Student: How does a binder grip a helical surface where greasy side chains lie among charged ones? Covering the first without stranding the second looks awkward.

Tutor: That is the problem on this face of small ribosomal subunit protein bS20, from a Hydrogenedentes bacterium. The structures and binding outcomes here are all predictions, with no affinity measurements behind them.

Student: The target sequence is: MANIKSQEKRNRTNELARQRNMAVRSKMKTFVKAAEQAIVGGGDDTAVVVTKAISEIDRAAAKGVIHKNSAARKKASLQLQLSKKSAS

The starting binder, a nanobody, is: QVQLQESGGGLVQAGSSLRLACAATGSGFSEYIMGWYRQAPGKQRGMVAIIIDEGRIKYADSVKGRFTISRDNAKNTVYLQMNSLKPEDTATYYCHALYLTAYGGSYRRSSYWGQGTQVTVSS

Structure prediction before any mutation:
Amino acid sequence: MANIKSQEKRNRTNELARQRNMAVRSKMKTFVKAAEQAIVGGGDDTAVVVTKAISEIDRAAAKGVIHKNSAARKKASLQLQLSKKSAS
Amino acid sequence: QVQLQESGGGLVQAGSSLRLACAATGSGFSEYIMGWYRQAPGKQRGMVAIIIDEGRIKYADSVKGRFTISRDNAKNTVYLQMNSLKPEDTATYYCHALYLTAYGGSYRRSSYWGQGTQVTVSS
């Protein structure tokens, strides 16, 4: 009886965490894509869009949604793309 | 959906300080990423400082340690404190507001600019 209730509570908690993690990951992916598009298209606000994407990558890493090494690679990729566009 | 008005510019000598203010009208100010940009004659408009959600701040390297951005959501205002001004800081300073949101794998970006305030730093 008590064991069954504990497992049901744990299962419900695990599902809520999965849904939260999916939402965080999806938002991060959306802003990363937005930053890549802004770099290609140019514009005065490209730096702001890139900075927002970096913030969402950091948020995802802080919540454990992505590994810190993956976060570092994603941020480095955006910074490199930005520097190549500025050099053009 | 937002209108921006800069103030506080002027002519000052090198080493002086100025404080710029940007008043925003419209709703949802706290949801905007606010920033200051500047443009000197013959140059491209460049980022000076931005303040994003949760108070994360980024500065251009050329102003780091001398300029401070802040915001007051109750007054719908963003500020730029400019210390130790140099002739190279001479420019028109623009306030910028960015609304940035994501819905189901797509995002919306709305960008608003003020008319600018002139800062001139004489040597």
């Amino acid at each position: 009886m008590a064991n069954i209730k504990s497992q049901e509570k744990r299962n419900r908690t695990n599902e809520l965490a999965r849904q939260r993690n999916m939402a965080v990951r999806s938002k991060m992916k959306t802003f990363v894509k937005a930053a890549e598009q802004a770099i290609v298209g140019g514009g005065d606000d490209t730096a702001v869009v890139v900075t927002k994407a970096i913030s969402e990558i950091d948020r995802a890493a802080a919540k454990g949604v992505i590994h810190k090494n993956s976060a570092a690679r994603k941020k480095a990729s955006l910074q490199l793309q930005l520097s190549k566009k500025s050099a053009s | 959906q937002v209108q921006l008005q800069e103030s506080g510019g002027g002519l000052v000598q090198a080493g002086s300080s100025l404080r710029l203010a940007c008043a925003a009208t419209g709703s949802g100010f706290s949801e905007y990423i606010m920033g200051w940009y500047r443009q000197a004659p013959g140059k491209q408009r460049g980022m000076v400082a931005i303040i994003i959600d949760e108070g994360r701040i980024k500065y251009a390297d050329s102003v780091k340690g001398r300029f401070t951005i802040s915001r007051d959501n109750a007054k719908n205002t963003v500020y730029l404190q400019m210390n130790s001004l140099k002739p190279e800081d001479t420019a028109t300073y623009y306030c910028h507001a960015l609304y940035l949101t994501a819905y189901g794998g797509s995002y919306r970006r709305s960008s608003y600019w003020g008319q600018g305030t002139q800062v001139t730093v004489s040597s």

Tutor: Numbering runs sequentially along each chain, with no antibody scheme. Mutations are always in the binder, and each round is compared with the incumbent, the best design so far.

Student: Take Y107S, in CDR3, where the tyrosine rests against target A34. Does the variant bind less or more avidly than the start?

Tutor: More avidly, by prediction, so it becomes the incumbent. Serine only grazes target T30 and A34, and binder R109 loses its packing against target D45. Contacts alone don't explain the gain; perhaps the loop settles more easily without the tyrosine.

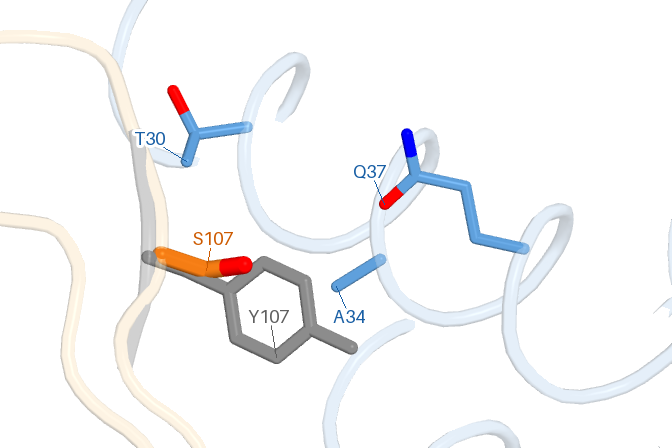
Y107S near target T30, A34 and Q37, with the old side chain gray, the new one orange and target residues blue. These views use one predicted model apiece and draw its polar contacts as dashes; only those that persist from model to model count as bonds in the text.

Student: In CDR2, R56 lies against target S55. In CDR3, S106 brushes target T30, and S107 brushes T30 and A34. Is R56N+S106G+S107Y favourable?

Tutor: No, it is predicted to be unfavourable. N56 keeps S55, G106 grazes target Q37, and Y107 covers target A34 and V49. But the pose shifts, and framework Y37 and W113 let go of target V48 and D44, which may outweigh the added packing.

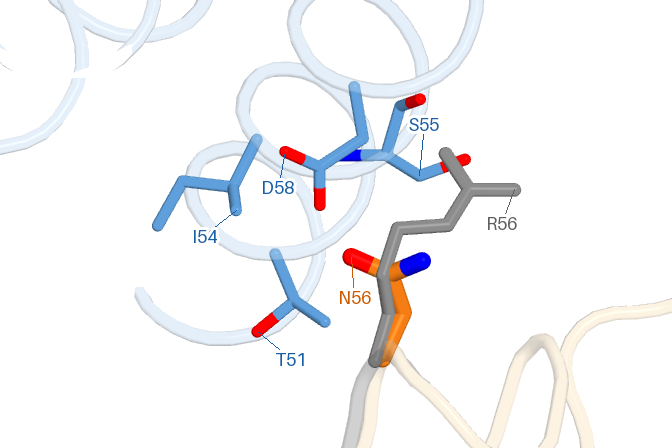
R56N near target T51, I54, S55 and D58, with the old binder laid onto the new pose.

Student: Would I regret ordering D53G+A102V+S106E? D53 in CDR2 has no steady partner, A102 in CDR3 sits on target T30 and F31, and S106 skims T30.

Tutor: Probably; predicted binding gets worse. All three replacements keep much the same contacts, so these don't explain it, and no single mutation can be blamed.

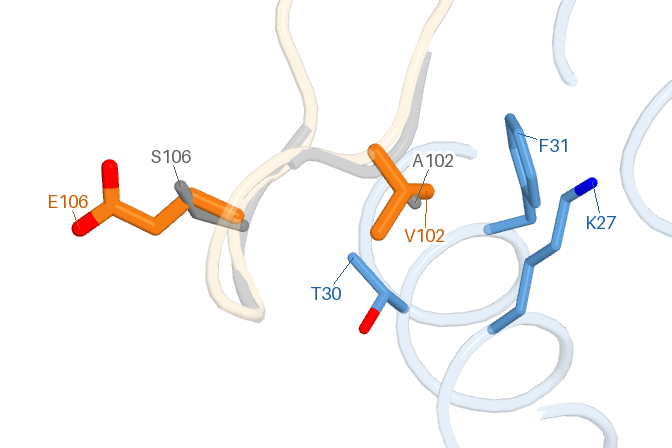
A102V and S106E beside target K27, T30 and F31.

Student: R109 in CDR3 lies against target A38 and V49 and forms a salt bridge with D45. If built, would R109K beat the incumbent?

Tutor: Probably not; they are predicted to be even, so arginine stays. Lysine gives up A38 and V49 but leans on D45 and keeps the bridge, suggesting that positive charge is what matters most here.

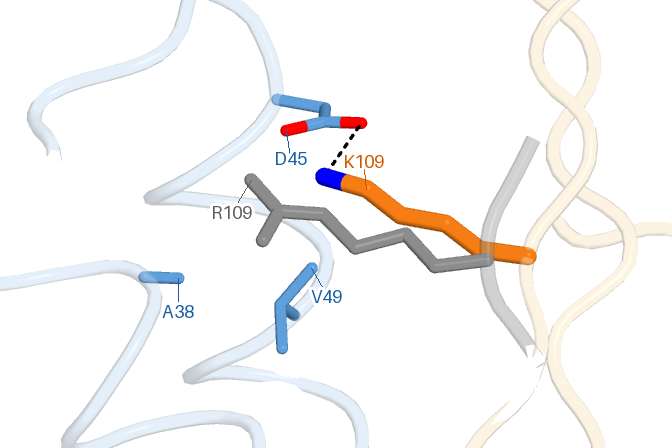
R109K with target A38, D45 and V49.

Student: S107 makes only glancing contact with target T30 and A34. State whether S107W is favourable or unfavourable.

Tutor: Neither; it looks neutral in the prediction, and serine stays. Tryptophan packs against target A34 and Q37 and hydrogen-bonds to Q37, with no net benefit. Since so large a ring is tolerated, size alone cannot explain tyrosine's poorer showing.

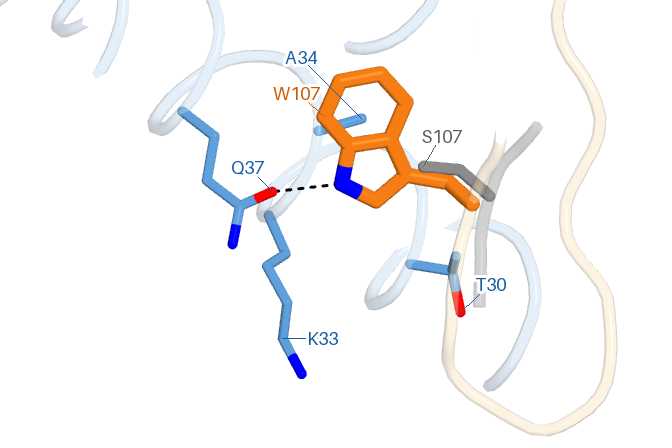
S107W beside target T30, K33, A34 and Q37.

Student: T101 in CDR3 just reaches target F31. Does T101A bind less or more avidly?

Tutor: About equally, as modelled, and it isn't kept. Alanine grazes F31 too, so threonine's hydroxyl and extra methyl seem to add little.

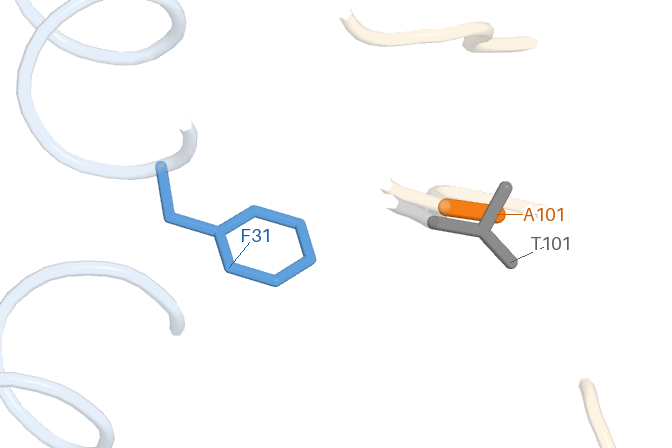
T101A next to target F31.

Student: L100 in CDR3 nestles against target F31, V49 and K52. Is L100D a favourable change?

Tutor: No, it is predicted to be strongly unfavourable, and no reliable binding pose emerges. Aspartate could in principle pair with K52, but stripping water from a carboxylate beside phenylalanine and valine probably costs far more.

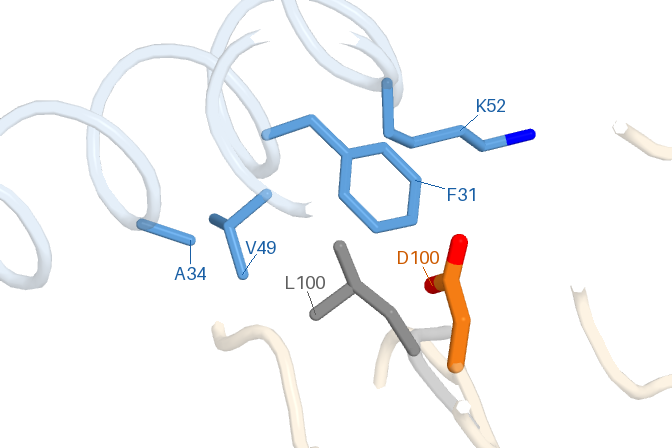
L100D with target F31, A34, V49 and K52.

Student: Would I regret I52L+R56N+R109N? I52 in CDR2 skims target T51, K52 and S55, R56 rests on S55, and R109 bridges to D45 while touching A38 and V49.

Tutor: Probably; computed binding weakens. L52 packs more closely on T51 and K52, but N56 only grazes S55 and N109 only grazes D45. The missing salt bridge is a plausible cause, though these mutations aren't separated.

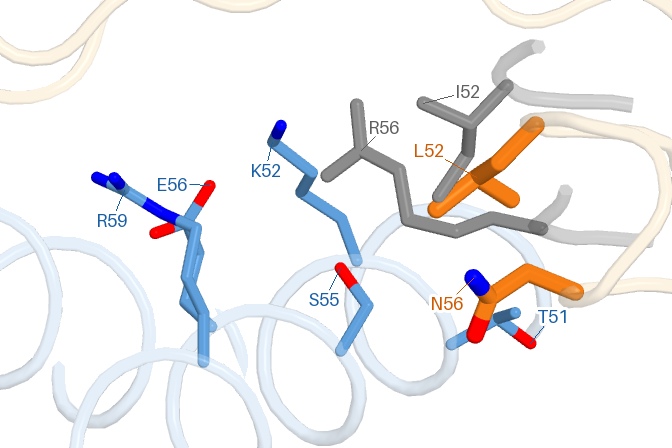
R56N and I52L near target T51, K52, S55, E56 and R59.

Student: R56 lies on target S55, K58 in CDR2 on T51, and L100 on F31, V49 and K52. Would R56N+K58R+L100F beat the incumbent?

Tutor: Most likely, yes, the prediction says, and all three carry forward. F100 keeps leucine's partners and adds target A34. N56 holds S55, R58 lightly touches target T51 and I54, and binder R109 again packs against D45. An aromatic ring plausibly fills the hydrophobic patch better, but the credit belongs to the trio.

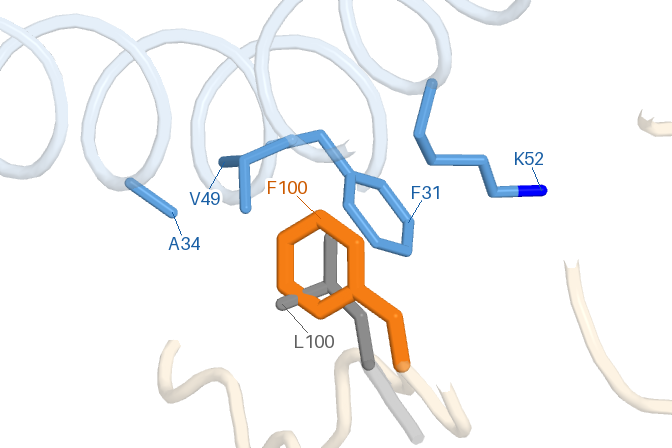
L100F among target F31, A34, V49 and K52.

Student: Now I52 packs against target T51 and K52, A102 against T30 and F31, and R109 against V49 and its salt-bridge partner D45. Is I52A+A102V+R109K favourable or unfavourable?

Tutor: Unfavourable, as computed. V102 keeps its partners and K109 keeps just the bridge, while A52 merely grazes target S55 and binder M47 leaves target A47. Binder D53 and E54 gain salt bridges to target K52 and R59, though E54 also nears the like-charged target E56. Lost packing may be the cost, since R109K alone was neutral earlier.

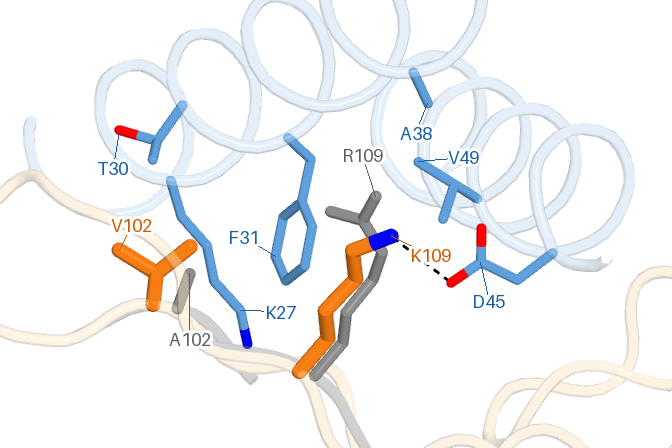
A102V and R109K with target K27, T30, F31, A38, D45 and V49.

Student: With A102 resting on target T30 and F31, does A102G bind less or more avidly?

Tutor: Equally avidly, by prediction, so alanine remains. Glycine only skims target K27, T30 and F31, but the backbone of binder G105 gains hydrogen bonds to target T30 and K33. These may offset the lost methyl.

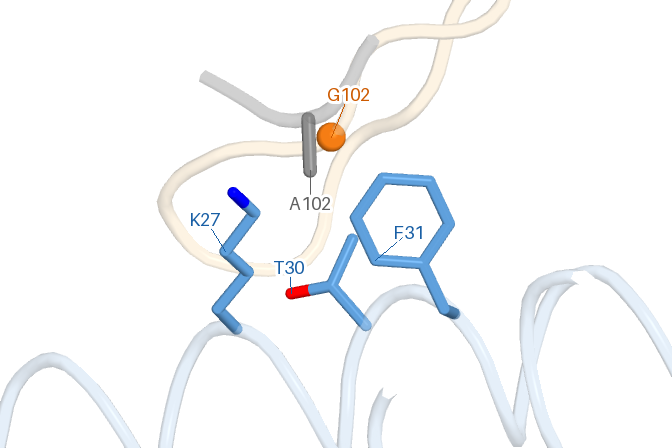
A102G beside target K27, T30 and F31.

Student: L98 in CDR3 presses on target V48. Is L98A favourable?

Tutor: Yes, it is predicted to be favourable and joins the incumbent. Alanine still touches V48, while binder F100 gains V48 and S107 gains target F31. Some contacts go: binder Y37 with V48, I52 with target K52, and F100 with A34. The smaller side chain may let CDR3 seat itself better around V48.

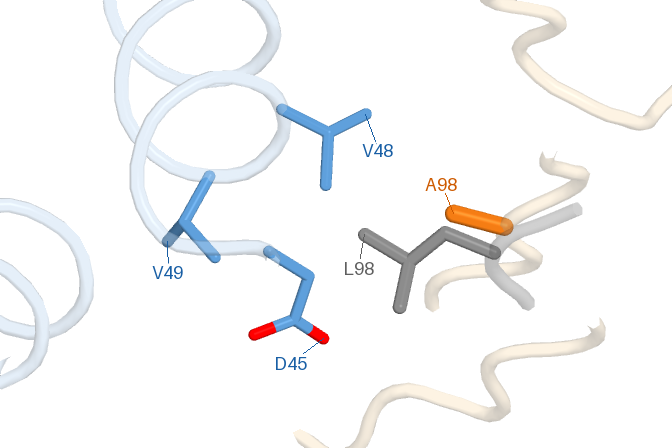
L98A near target D45, V48 and V49.

Student: T101 grazes target F31, S107 now packs against it, and S111 in CDR3 hydrogen-bonds to target D45. Would I regret T101S+S107Y+S111A?

Tutor: Probably; modelled binding declines. Y107 covers target F31 and A34, but S101 and A111 have no steady partners. Binder H96 and A98 come off target V48, and R109 off V49. Losing both the hydrogen bond and that central packing could account for it.

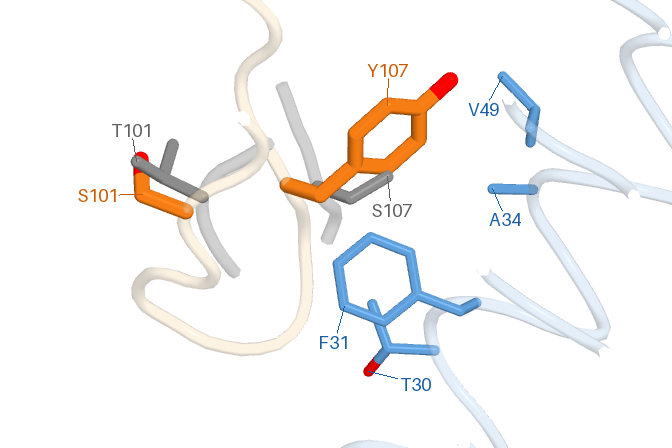
S107Y and T101S near target T30, F31, A34 and V49.

Student: Would T101S+S106G+S107Y beat the incumbent? T101 brushes target F31, S106 brushes T30, and S107 sits on F31.

Tutor: Probably not; it is expected to fall short. S101 loses contact, G106 still skims T30, and Y107 spreads over target T30, F31 and A34. Binder H96 and A98 again leave V48, and A102 trades F31 for target K27. Every variant restoring this tyrosine has slipped, which fits the first round, though other mutations always accompany it.

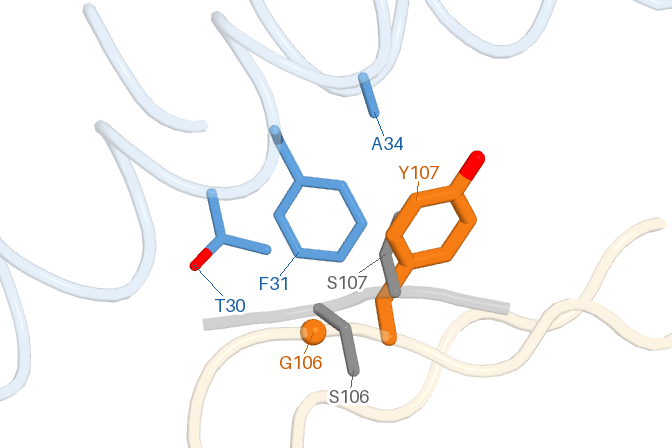
S107Y and S106G beside target T30, F31 and A34.

Student: R58 hydrogen-bonds to target T51, F100 contacts F31, V48, V49 and K52, and G105 in CDR3 grazes T30. State whether R58E+F100S+G105N is favourable or unfavourable.

Tutor: Heavily unfavourable, in the prediction. The binder adopts a different pose, with E58 bridging to target K84, S100 just reaching target Q79, and N105 without a steady partner. Removing the ring probably uproots the interface, though the charge reversal or the glycine's loss may contribute.

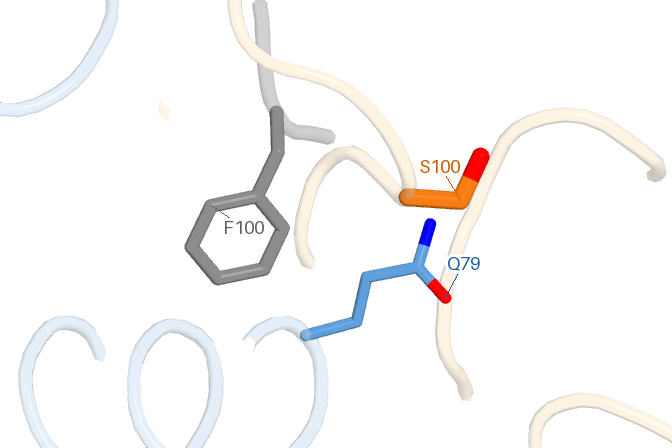
F100S near target Q79, with the old binder laid onto the new pose.

Student: I52 now rests on target T51. Does I52L alone bind less or more avidly?

Tutor: Much less avidly, as computed. Leucine leaves T51 and only brushes target S55. Binder N56 gains packing on S55, but H96 and A98 lose V48, and S111 loses its hydrogen bond to D45. Leucine did reach T51 in an earlier combination, so isoleucine's branching may matter particularly in this design's fit.

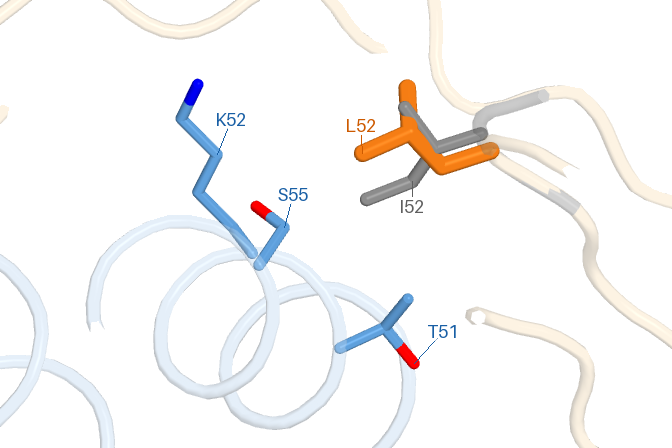
I52L with target T51, K52 and S55.

Student: I33 in CDR1 lies against target V48 and K52, F100 against F31, V48, V49 and K52, and R109 against D45 and V49. Is I33M+F100R+R109H favourable?

Tutor: No, predicted binding is far worse, with no trustworthy pose to read contacts from. Arginine would bring positive charge into a greasy patch beside K52, and mostly neutral histidine would replace the D45 salt bridge poorly. Either could hurt, and methionine's share is unknown.

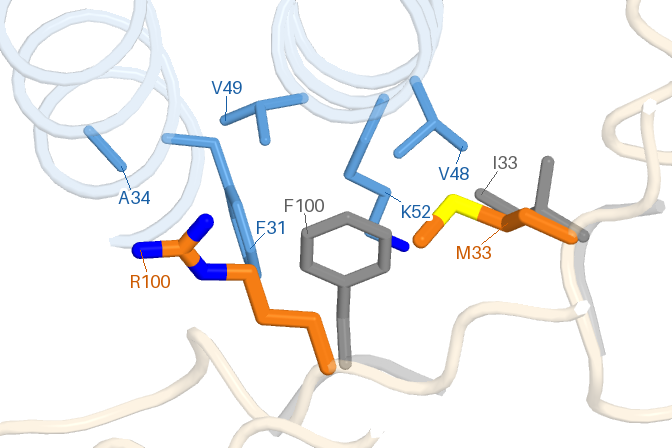
F100R and I33M near target F31, A34, V48, V49 and K52, with the variant laid onto the earlier design's pose.

Student: R109 pairs with target D45 and leans on V49. Would I regret R109D?

Tutor: Probably; predicted binding drops sharply. Aspartate finds no steady partner, binder H96 and A98 lose V48, and A102 loses F31, although CDR2 gains some packing. Repulsion from D45 is the likely cause, consistent with lysine being tolerated.

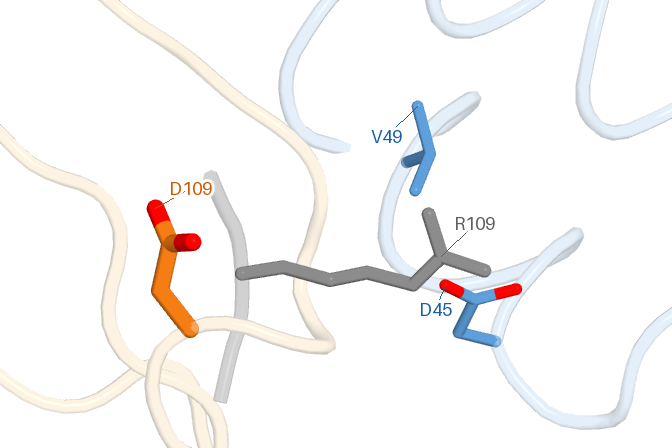
R109D facing target D45 and V49.

Student: S107 sits against target F31. Would S107G beat the incumbent?

Tutor: Probably not; it is predicted to fall far short. Glycine only skims target T30. Binder I52, N56 and A102 gain packing, but H96 loses V48, S111 loses D45, and W113 loses D44. Glycine may leave the loop too flexible, whereas serine or tryptophan would restrain its backbone.

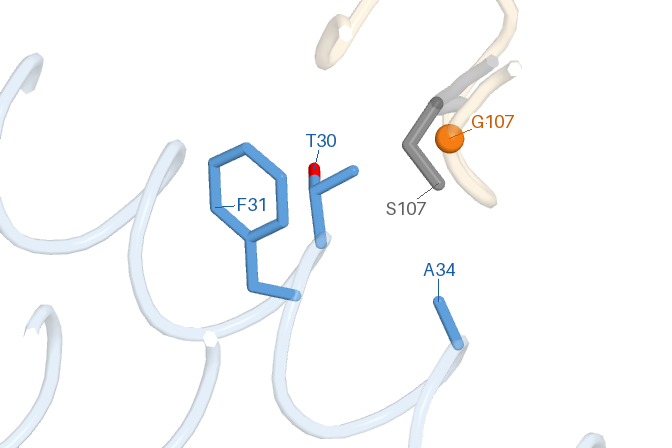
S107G beside target T30, F31 and A34.

Student: Which design comes out best overall?

Tutor: The one carrying R56N+K58R+L98A+L100F+Y107S. It is predicted to bind far better than the start, with moderate confidence in its modelled interface.

Its sequence is: QVQLQESGGGLVQAGSSLRLACAATGSGFSEYIMGWYRQAPGKQRGMVAIIIDEGNIRYADSVKGRFTISRDNAKNTVYLQMNSLKPEDTATYYCHAAYFTAYGGSSRRSSYWGQGTQVTVSS

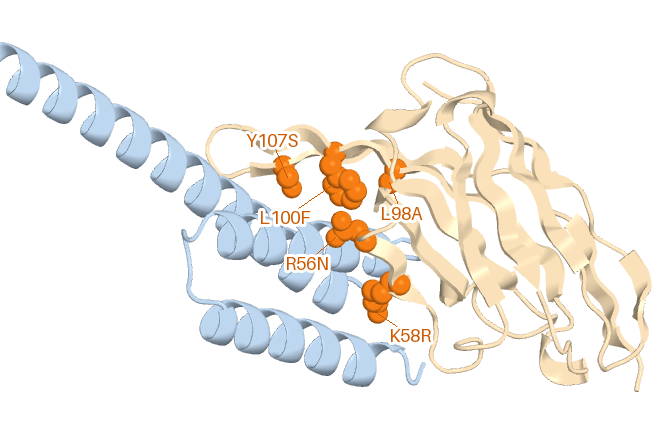
The final complex, with the target pale blue, the binder pale orange and side chains differing from the start as orange spheres.

Student: So what does this target want from a binder?

Tutor: The predictions favor hydrophobic cover over target F31, V48 and V49, centred on a large nonpolar residue at binder position 100, phenylalanine in the best design. Alanine at 98 is preferred to leucine, and binder I33, I50 and H96 help surround V48.

At the acidic edge, they favor arginine or lysine at binder 109 opposite target D45, supported by binder S111, while framework R45 and W113 lie against target D44. Target T51 is met by isoleucine at binder 52 and a hydrogen bond from R58. Serine suits binder 107, where tryptophan brings no gain, and 101 and 102 can each be trimmed without predicted loss.

They argue against charged or small polar residues at binder 100, an acid at 109, leucine at 52, and glycine or tyrosine at 107. Extra contacts at the rim seem a poor trade whenever the hold on target V48 and D45 loosens.